Antibody variants against a bacterial HEPN domain-containing protein

The target is a bacterial HEPN domain-containing protein: MKHATDAALDQLDALLILLRQIEGLREKKRGTFYRRSSAFLHFHEDPKGLFADLRYPDDWHRFPVNTEAEQNALVTAARDLLQSLQATQSTRRTA

The starting Fv, with heavy (HC) and light (LC) chains each numbered sequentially: VH: QITLKESGPTLVKPTQTLTLTCTVSGFSLTSNDVHWIRQPPGKALEWLGVIEHNDHTHYNAAFMSRLTITKDNSKNQVVLTMNNMDPVDTATYYCARMDFFLDAFAYWGQGTLVTVSS VL: DIQMTQSPSSLSASVGDRVTITCKASQDIRNDVAWYQQKPGKAPKLLIYDASKRHTGVPDRFSGSGYGTDFTFTISSLQPEDIATYFCQQSYDLPITFGQGTKLEIK

Here is the predicted structure of the unmutated complex.
């Protein structure tokens, strides 16, 4: 699994447009989205397809992003996670 | 349990290259970012840079021309390289982990004092 | 870069006093402020994150408040073991920046 090249990101152009609209995320490098000062979402390419990694409380979770349905699911997961993080910050444990 | 520990030389001559190693335990470098921060004696903390879980780096512009951060995920090591050391670079050097949820440094190494002197 | 201007630079108070330290950010950073305690020869210890939330194990006498550009750190009743230097930090954006610190001493 390898960080997505510009060619791979070109295939995800519509998804990147949707992600840029999410409040609370900033794209500091093409295809890499930050929450505050930490990476929150980025992309990988693999012989089996294109993937996004999304930072959950416990670890990074991987999502396929090869179809429109998969891309929409990622956008929904990212929004839901951001909302959950705002609600739970006072109860977190250090890993 | 989470730990970080800096190791490397404590005395460096002007113009030499500093190499420091941060050895981590209790977390994976494939999932977490490691930062380097220094503190000149009696002065404020200065953020130097970060190597992210996916090998991306960001450097403080003030040090960018002479600073490199690398890592070996399998060895749990993050390496700071700073070229052309000068006496003003005398400082305690820390590696630290920013907790993603806290957005703050909950875990620090003990620090290592590096003196740059003829 | 986001500048964090901390005041005062030093402070002397008696055991039991209320102590207040402030930081001002050069731009709106919402609540993305942390406060640290640092004793001589030691690494900083995280006390407060998200401007107002205590880190695990931090005594109730430590608190923080603020949003936007103006942030306050308070020790409600100073104890002898609170002698240290205190720093604010923003992590709203890179580079991470720190206040210059407040050295706290007991009279």
């Amino acid at each position: 699994m390898k960080h997505a090249t510009d060619a791979a990101l070109d295939q995800l152009d519509a998804l990147l447009i949707l992600l840029r609209q999410i409040e609370g995320l900033r794209e500091k490098k093409r295809g890499t989205f930050y929450r505050r000062s930490s990476a929150f979402l980025h992309f990988h390419e693999d012989p089996k397809g294109l993937f996004a990694d999304l930072r959950y409380p416990d670890d990074w979770h991987r999502f396929p992003v090869n179809t429109e349905a998969e891309q929409n699911a990622l956008v929904t997961a990212a929004r839901d996670l951001l909302q959950s993080l705002q609600a739970t910050q006072s109860t977190r444990r250090t890993a | 349990q989470i730990t970080l520990k800096e190791s490397g030389p404590t005395l460096v001559k002007p113009t030499q290259t500093l190499t420091l190693t941060c050895t981590v335990s209790g977390f994976s470098l494939t999932s977490n970012d490691v930062h380097w921060i220094r503190q000149p004696p009696g002065k404020a903390l200065e953020w130097l840079g970060v190597i992210e879980h996916n090998d991306h780096t960001h450097y403080n512009a003030a040090f960018m021309s002479r600073l490199t951060i690398t890592k070996d995920n399998s060895k749990n090591q993050v390496v700071l390289t700073m070229n052309n050391m000068d006496p003003v670079d005398t400082a305690t050097y820390y590696c630290a982990r920013m907790d993603f949820f806290l957005d703050a440094f909950a875990y620090w190494g003990q620090g290592t004092l590096v003196t740059v002197s003829s | 870069d986001i500048q964090m201007t901390q005041s005062p630079s030093s402070l002397s108070a008696s055991v039991g006093d209320r102590v207040t330290i402030t930081c001002k950010a050069s731009q709106d950073i919402r609540n993305d402020v942390a406060w640290y305690q640092q004793k001589p020869g030691k690494a900083p210890k995280l006390l407060i994150y998200d401007a107002s939330k205590r880190h695990t194990g931090v005594p109730d006498r430590f608190s923080g408040s603020g949003y936007g550009t103006d942030f306050t750190f308070t020790i409600s009743s100073l104890q002898p073991e609170d002698i240290a230097t205190y720093f604010c930090q923003q992590s709203y954006d890179l580079p991470i920046t720190f206040g210059q610190g407040t050295k706290l001493e007991i009279k």

All structures and binding effects described here are computed, and none is measured.

The first design carries HC S31G+F101I. In the starting Fv, which serves as the reference, HC Ser31 hydrogen-bonds to target Asp59 and Trp60, while HC Phe101 rests against target Pro57 and Leu85. Predicted affinity stays about level, so the reference is retained. Gly31 loses the hydrogen bonds, and Ile101 contacts target Pro57 and Gln89. The mutations may each be neutral, or their effects may cancel.

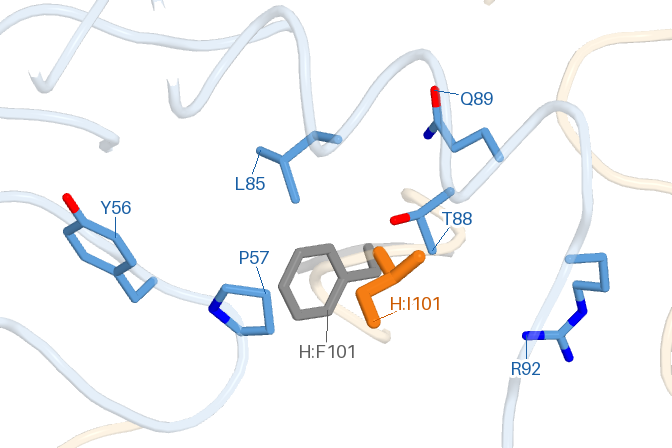
HC F101I, with the old side chain gray, the new one orange, and target residues including Pro57, Leu85 and Gln89 blue. The close-ups each come from a single predicted structure, whose polar contacts are dashed; the discussion ignores those that don't recur across predictions.

HC F101V changes only the CDR-H3 phenylalanine that lies against target Pro57 and Leu85. This design outperforms the start in silico and becomes the reference. Val101 keeps just the Pro57 contact, while neighboring HC Phe100 leaves target Ser38 and gains Tyr56 and Pro57. A smaller side chain may let the loop settle more comfortably.

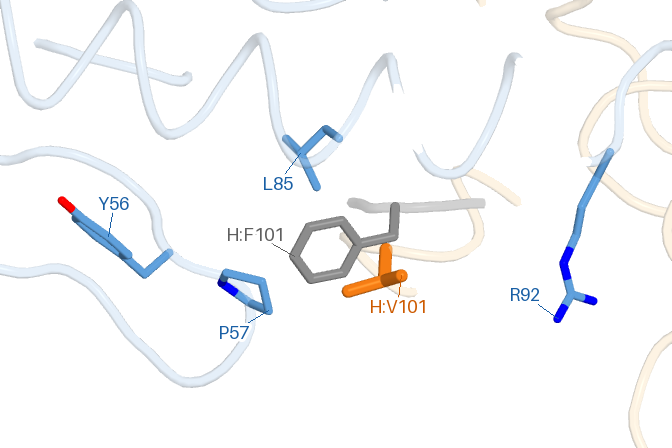
HC F101V beside target Tyr56, Pro57 and Leu85.

HC M98T replaces a CDR-H3 methionine that only grazes target Ser37 and Ser38. The mutation is predicted to be harmless but offers no gain, and it is left out. Thr98 makes no lasting target contact, suggesting that the methionine's light touch contributes little.

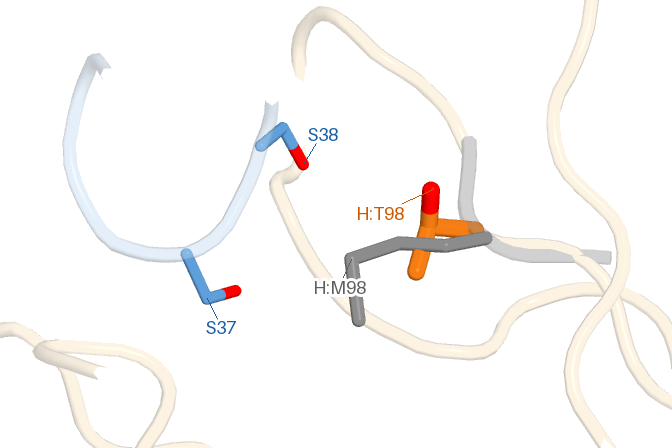
HC M98T near target Ser37 and Ser38.

In CDR-H2, HC E52F puts an aromatic ring in place of a glutamate that hydrogen-bonds to target Tyr34. The modelled interaction gets weaker. Phe52 lies against target Tyr34 and Ala39, but the hydrogen bond is gone, as is the one from HC His58 to the same tyrosine. Nonpolar contact seems a poor substitute for a partner to the tyrosine hydroxyl.

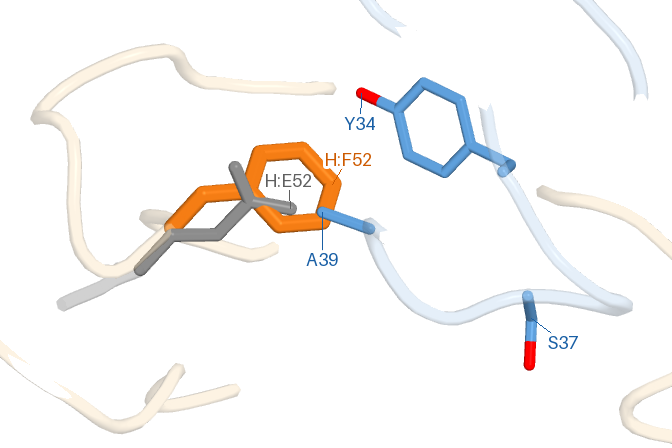
HC E52F with target Tyr34, Ser37 and Ala39.

The next design, HC V101Y, exchanges the valine touching target Pro57 for tyrosine. It is computed to be unfavorable, and Val101 stays. Tyr101 reaches more of the target, meeting Pro57, Leu85, Gln89 and Arg92. Since valine ranks above both aromatic residues, fitting a ring here probably costs more than the added contact returns.

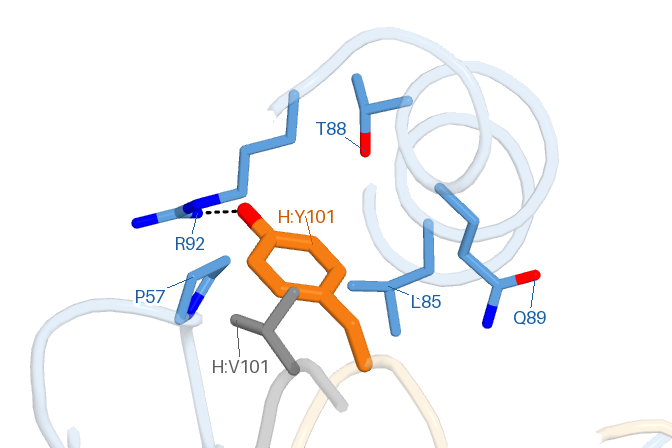
HC V101Y among target Pro57, Leu85, Gln89 and Arg92.

HC H53L alters a CDR-H2 histidine that hydrogen-bonds to target His42 and Trp60 and leans on the tryptophan. Predicted affinity falls. Leu53 still touches Trp60, but its side chain cannot hydrogen-bond. The bonds from HC Ser31 to target Asp59 and HC Asn32 to target Arg55 also disappear, so the histidine may help position the adjacent loop.

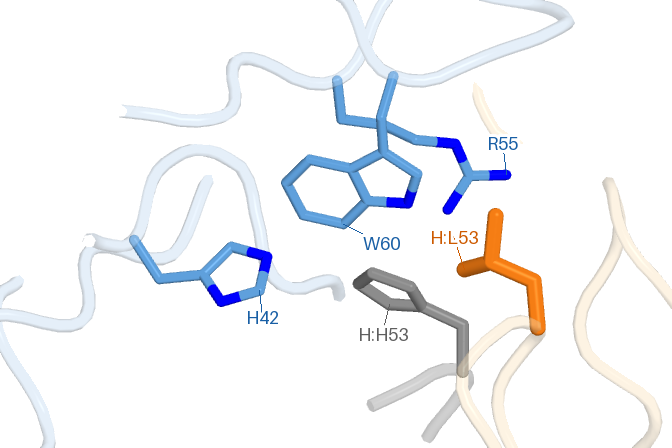
HC H53L beside target His42, Arg55 and Trp60.

HC H53M+H56T replaces that same histidine along with HC His56, which touches and hydrogen-bonds to target His3. The pair underperforms the reference in silico. Met53 retains contact with target Trp60 without either hydrogen bond, and Thr56 has no stable partner. Lost polar bonding at position 53 would fit the leucine result, although this design cannot separate the two mutations.

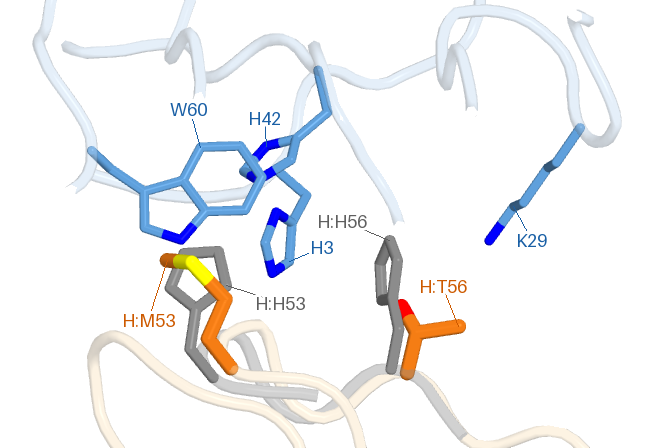
HC H53M+H56T with target His3, His42 and Trp60.

With HC E52M, a flexible methionine replaces the glutamate bonded to target Tyr34. The mutation is predicted to be harmful, so Glu52 remains. Met52 contacts target Ala39 and forms no bond to the tyrosine. As with phenylalanine, the missing carboxylate is the likely cause.

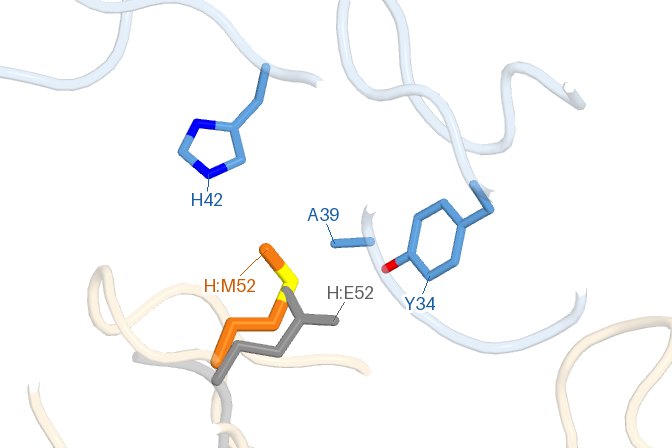
HC E52M near target Tyr34, Ala39 and His42.

LC S52R changes a CDR-L2 serine that just brushes target Arg92. The modelled interaction is essentially unchanged, and the reference stands. Arg52 finds no consistent partner, which suggests that this position lies outside the working interface.

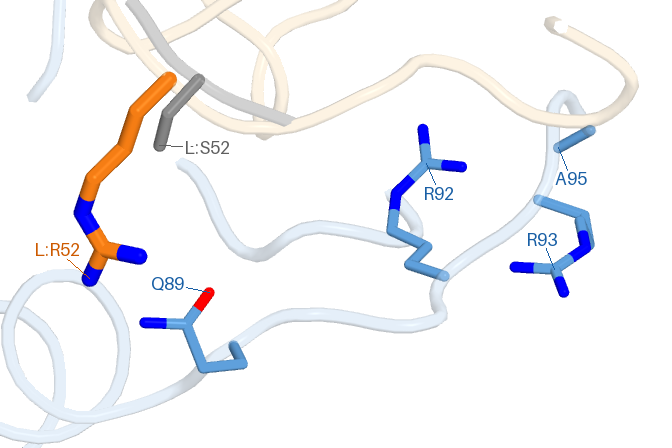
LC S52R with target Gln89, Arg92 and Arg93.

HC H56S+H58V removes two histidines: His56, which rests on and hydrogen-bonds to target His3, and His58, which hydrogen-bonds to target Tyr34. Predicted affinity rises, and both mutations join HC F101V in the reference. Ser56 and Val58 only skim those target residues, so the contacts do not explain the gain. Relief of crowding is one possibility, but neither mutation can be credited alone.

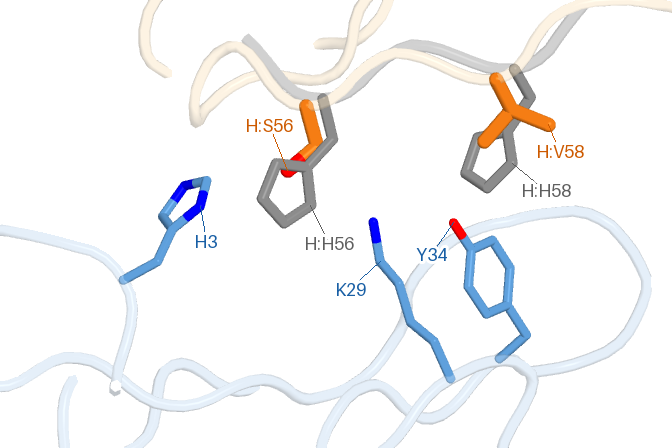
HC H56S+H58V beside target His3, Lys29 and Tyr34.

In CDR-H3, HC D103S replaces an aspartate that sits against target Arg36 and forms a salt bridge with it. The change is computed to be favorable and is carried into the reference. Ser103 keeps the contact and hydrogen-bonds to the arginine, while HC Phe100 trades target Tyr56 and Pro57 for Ser38. LC Asp32 and Asp50 already pair with target Arg36, so another carboxylate may cost more to strip of water than it returns in attraction.

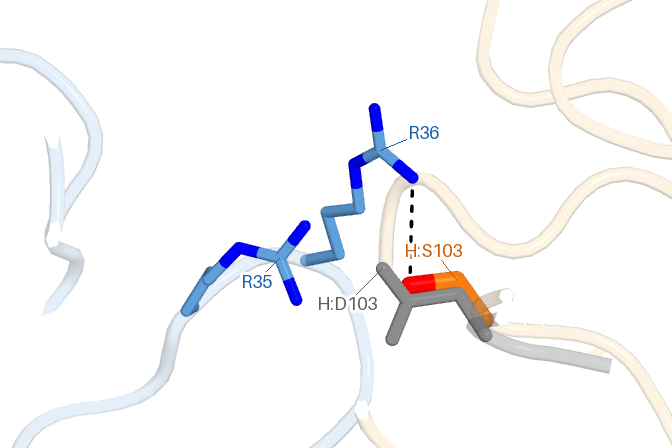
HC D103S next to target Arg35 and Arg36.

HC E52F is now made in this updated reference, where Glu52 still hydrogen-bonds to target Tyr34. Predicted affinity falls sharply. Phe52 again exchanges that bond for nonpolar contact with target Tyr34 and Ala39. With HC His58 already replaced, the loop may depend more on the glutamate, though the contacts do not establish why the penalty is larger.

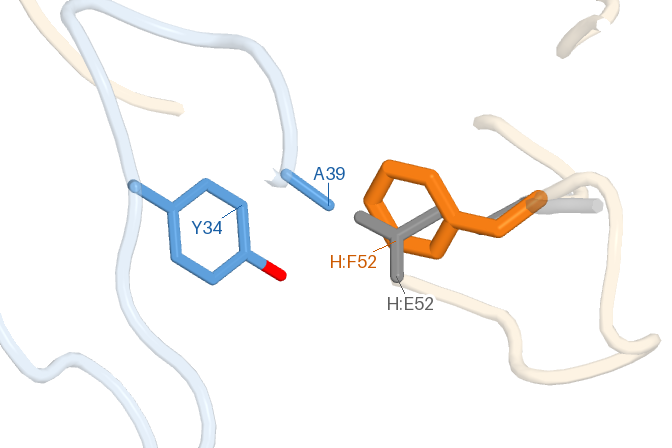
HC E52F beside target Tyr34 and Ala39.

HC F100E introduces a charge where a CDR-H3 ring nestles among target Ser38, Phe40, Arg55 and Leu85. The design underperforms in silico. Glu100 preserves the backbone hydrogen bond to target Arg35 and forms a salt bridge with Arg55, but loses Ser38, Phe40 and Leu85. The ion pair apparently cannot compensate for vacating a partly hydrophobic pocket.

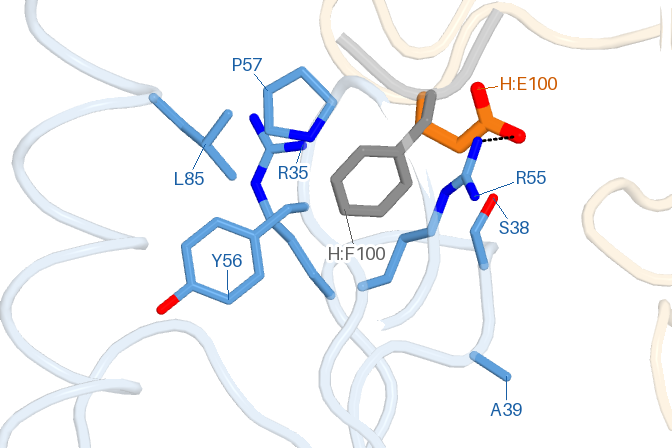
HC F100E among target Arg35, Ser38, Arg55 and Leu85.

LC K53R swaps one basic residue for another in CDR-L2, where the lysine hydrogen-bonds to the backbone of target Thr88 and lies along Gln89. The mutation is computed to be neutral and is not adopted. Arg53 makes only glancing contact with target Thr88 through Thr91, so the lysine's interactions probably count for little.

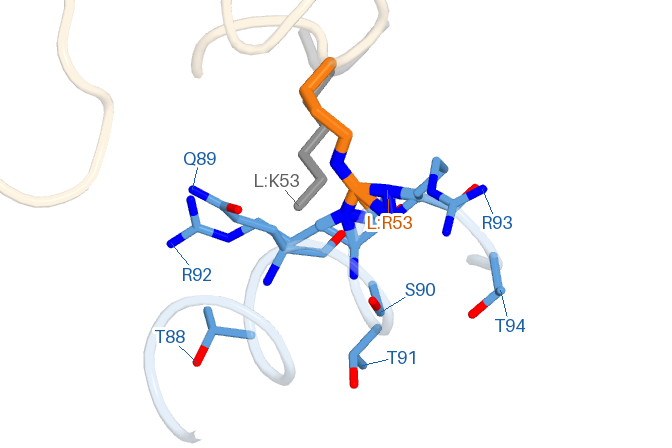
LC K53R alongside target Thr88, Gln89, Ser90 and Thr91.

LC R30K shortens a CDR-L1 arginine in faint contact with target Glu23. Predicted affinity hardly moves, leaving the reference as it is. Lys30 has no persistent target contact, consistent with a peripheral position that accepts either basic residue.

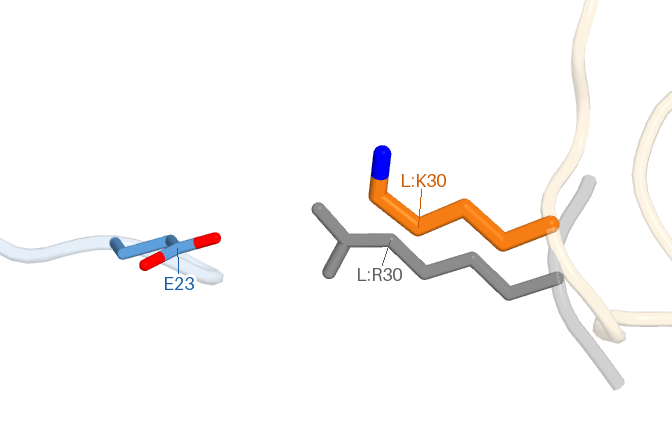
LC R30K near target Glu23.

The best design overall carries HC H56S+H58V+F101V+D103S. It outperforms the start in silico by a wide margin, and its interface is predicted with confidence.

Its sequence is: VH: QITLKESGPTLVKPTQTLTLTCTVSGFSLTSNDVHWIRQPPGKALEWLGVIEHNDSTVYNAAFMSRLTITKDNSKNQVVLTMNNMDPVDTATYYCARMDFVLSAFAYWGQGTLVTVSS VL: DIQMTQSPSSLSASVGDRVTITCKASQDIRNDVAWYQQKPGKAPKLLIYDASKRHTGVPDRFSGSGYGTDFTFTISSLQPEDIATYFCQQSYDLPITFGQGTKLEIK

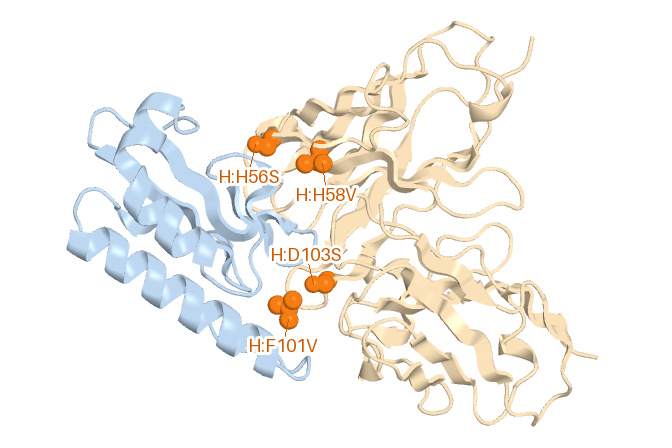
The whole final complex, with the target pale blue, the binder pale orange and the side chains of HC H56S+H58V+F101V+D103S as orange spheres.

Against this target, the predictions favor an aromatic HC Phe100 in the pocket lined by target Phe40, Arg55 and Leu85, with a compact HC Val101 next to it on target Pro57. They favor hydrogen-bonding side chains in CDR-H2, namely HC Glu52 for target Tyr34 and HC His53 between target His42 and Trp60, together with the smaller pair HC Ser56 and Val58. Target Arg36 is better served by a neutral, polar HC Ser103 than by another acid beside LC Asp32 and Asp50. The modelled interface also has LC Ser91 bonding to target Ser37 and LC Asp93 pairing with target Arg26 and Lys28, though no design tests these contacts.

The predictions disfavor hydrophobic replacements at HC 52 and 53, glutamate at HC 100 and aromatic bulk at HC 101, even where these add new contacts. They are largely indifferent to the mutations tried at HC 98 and LC 30, 52 and 53.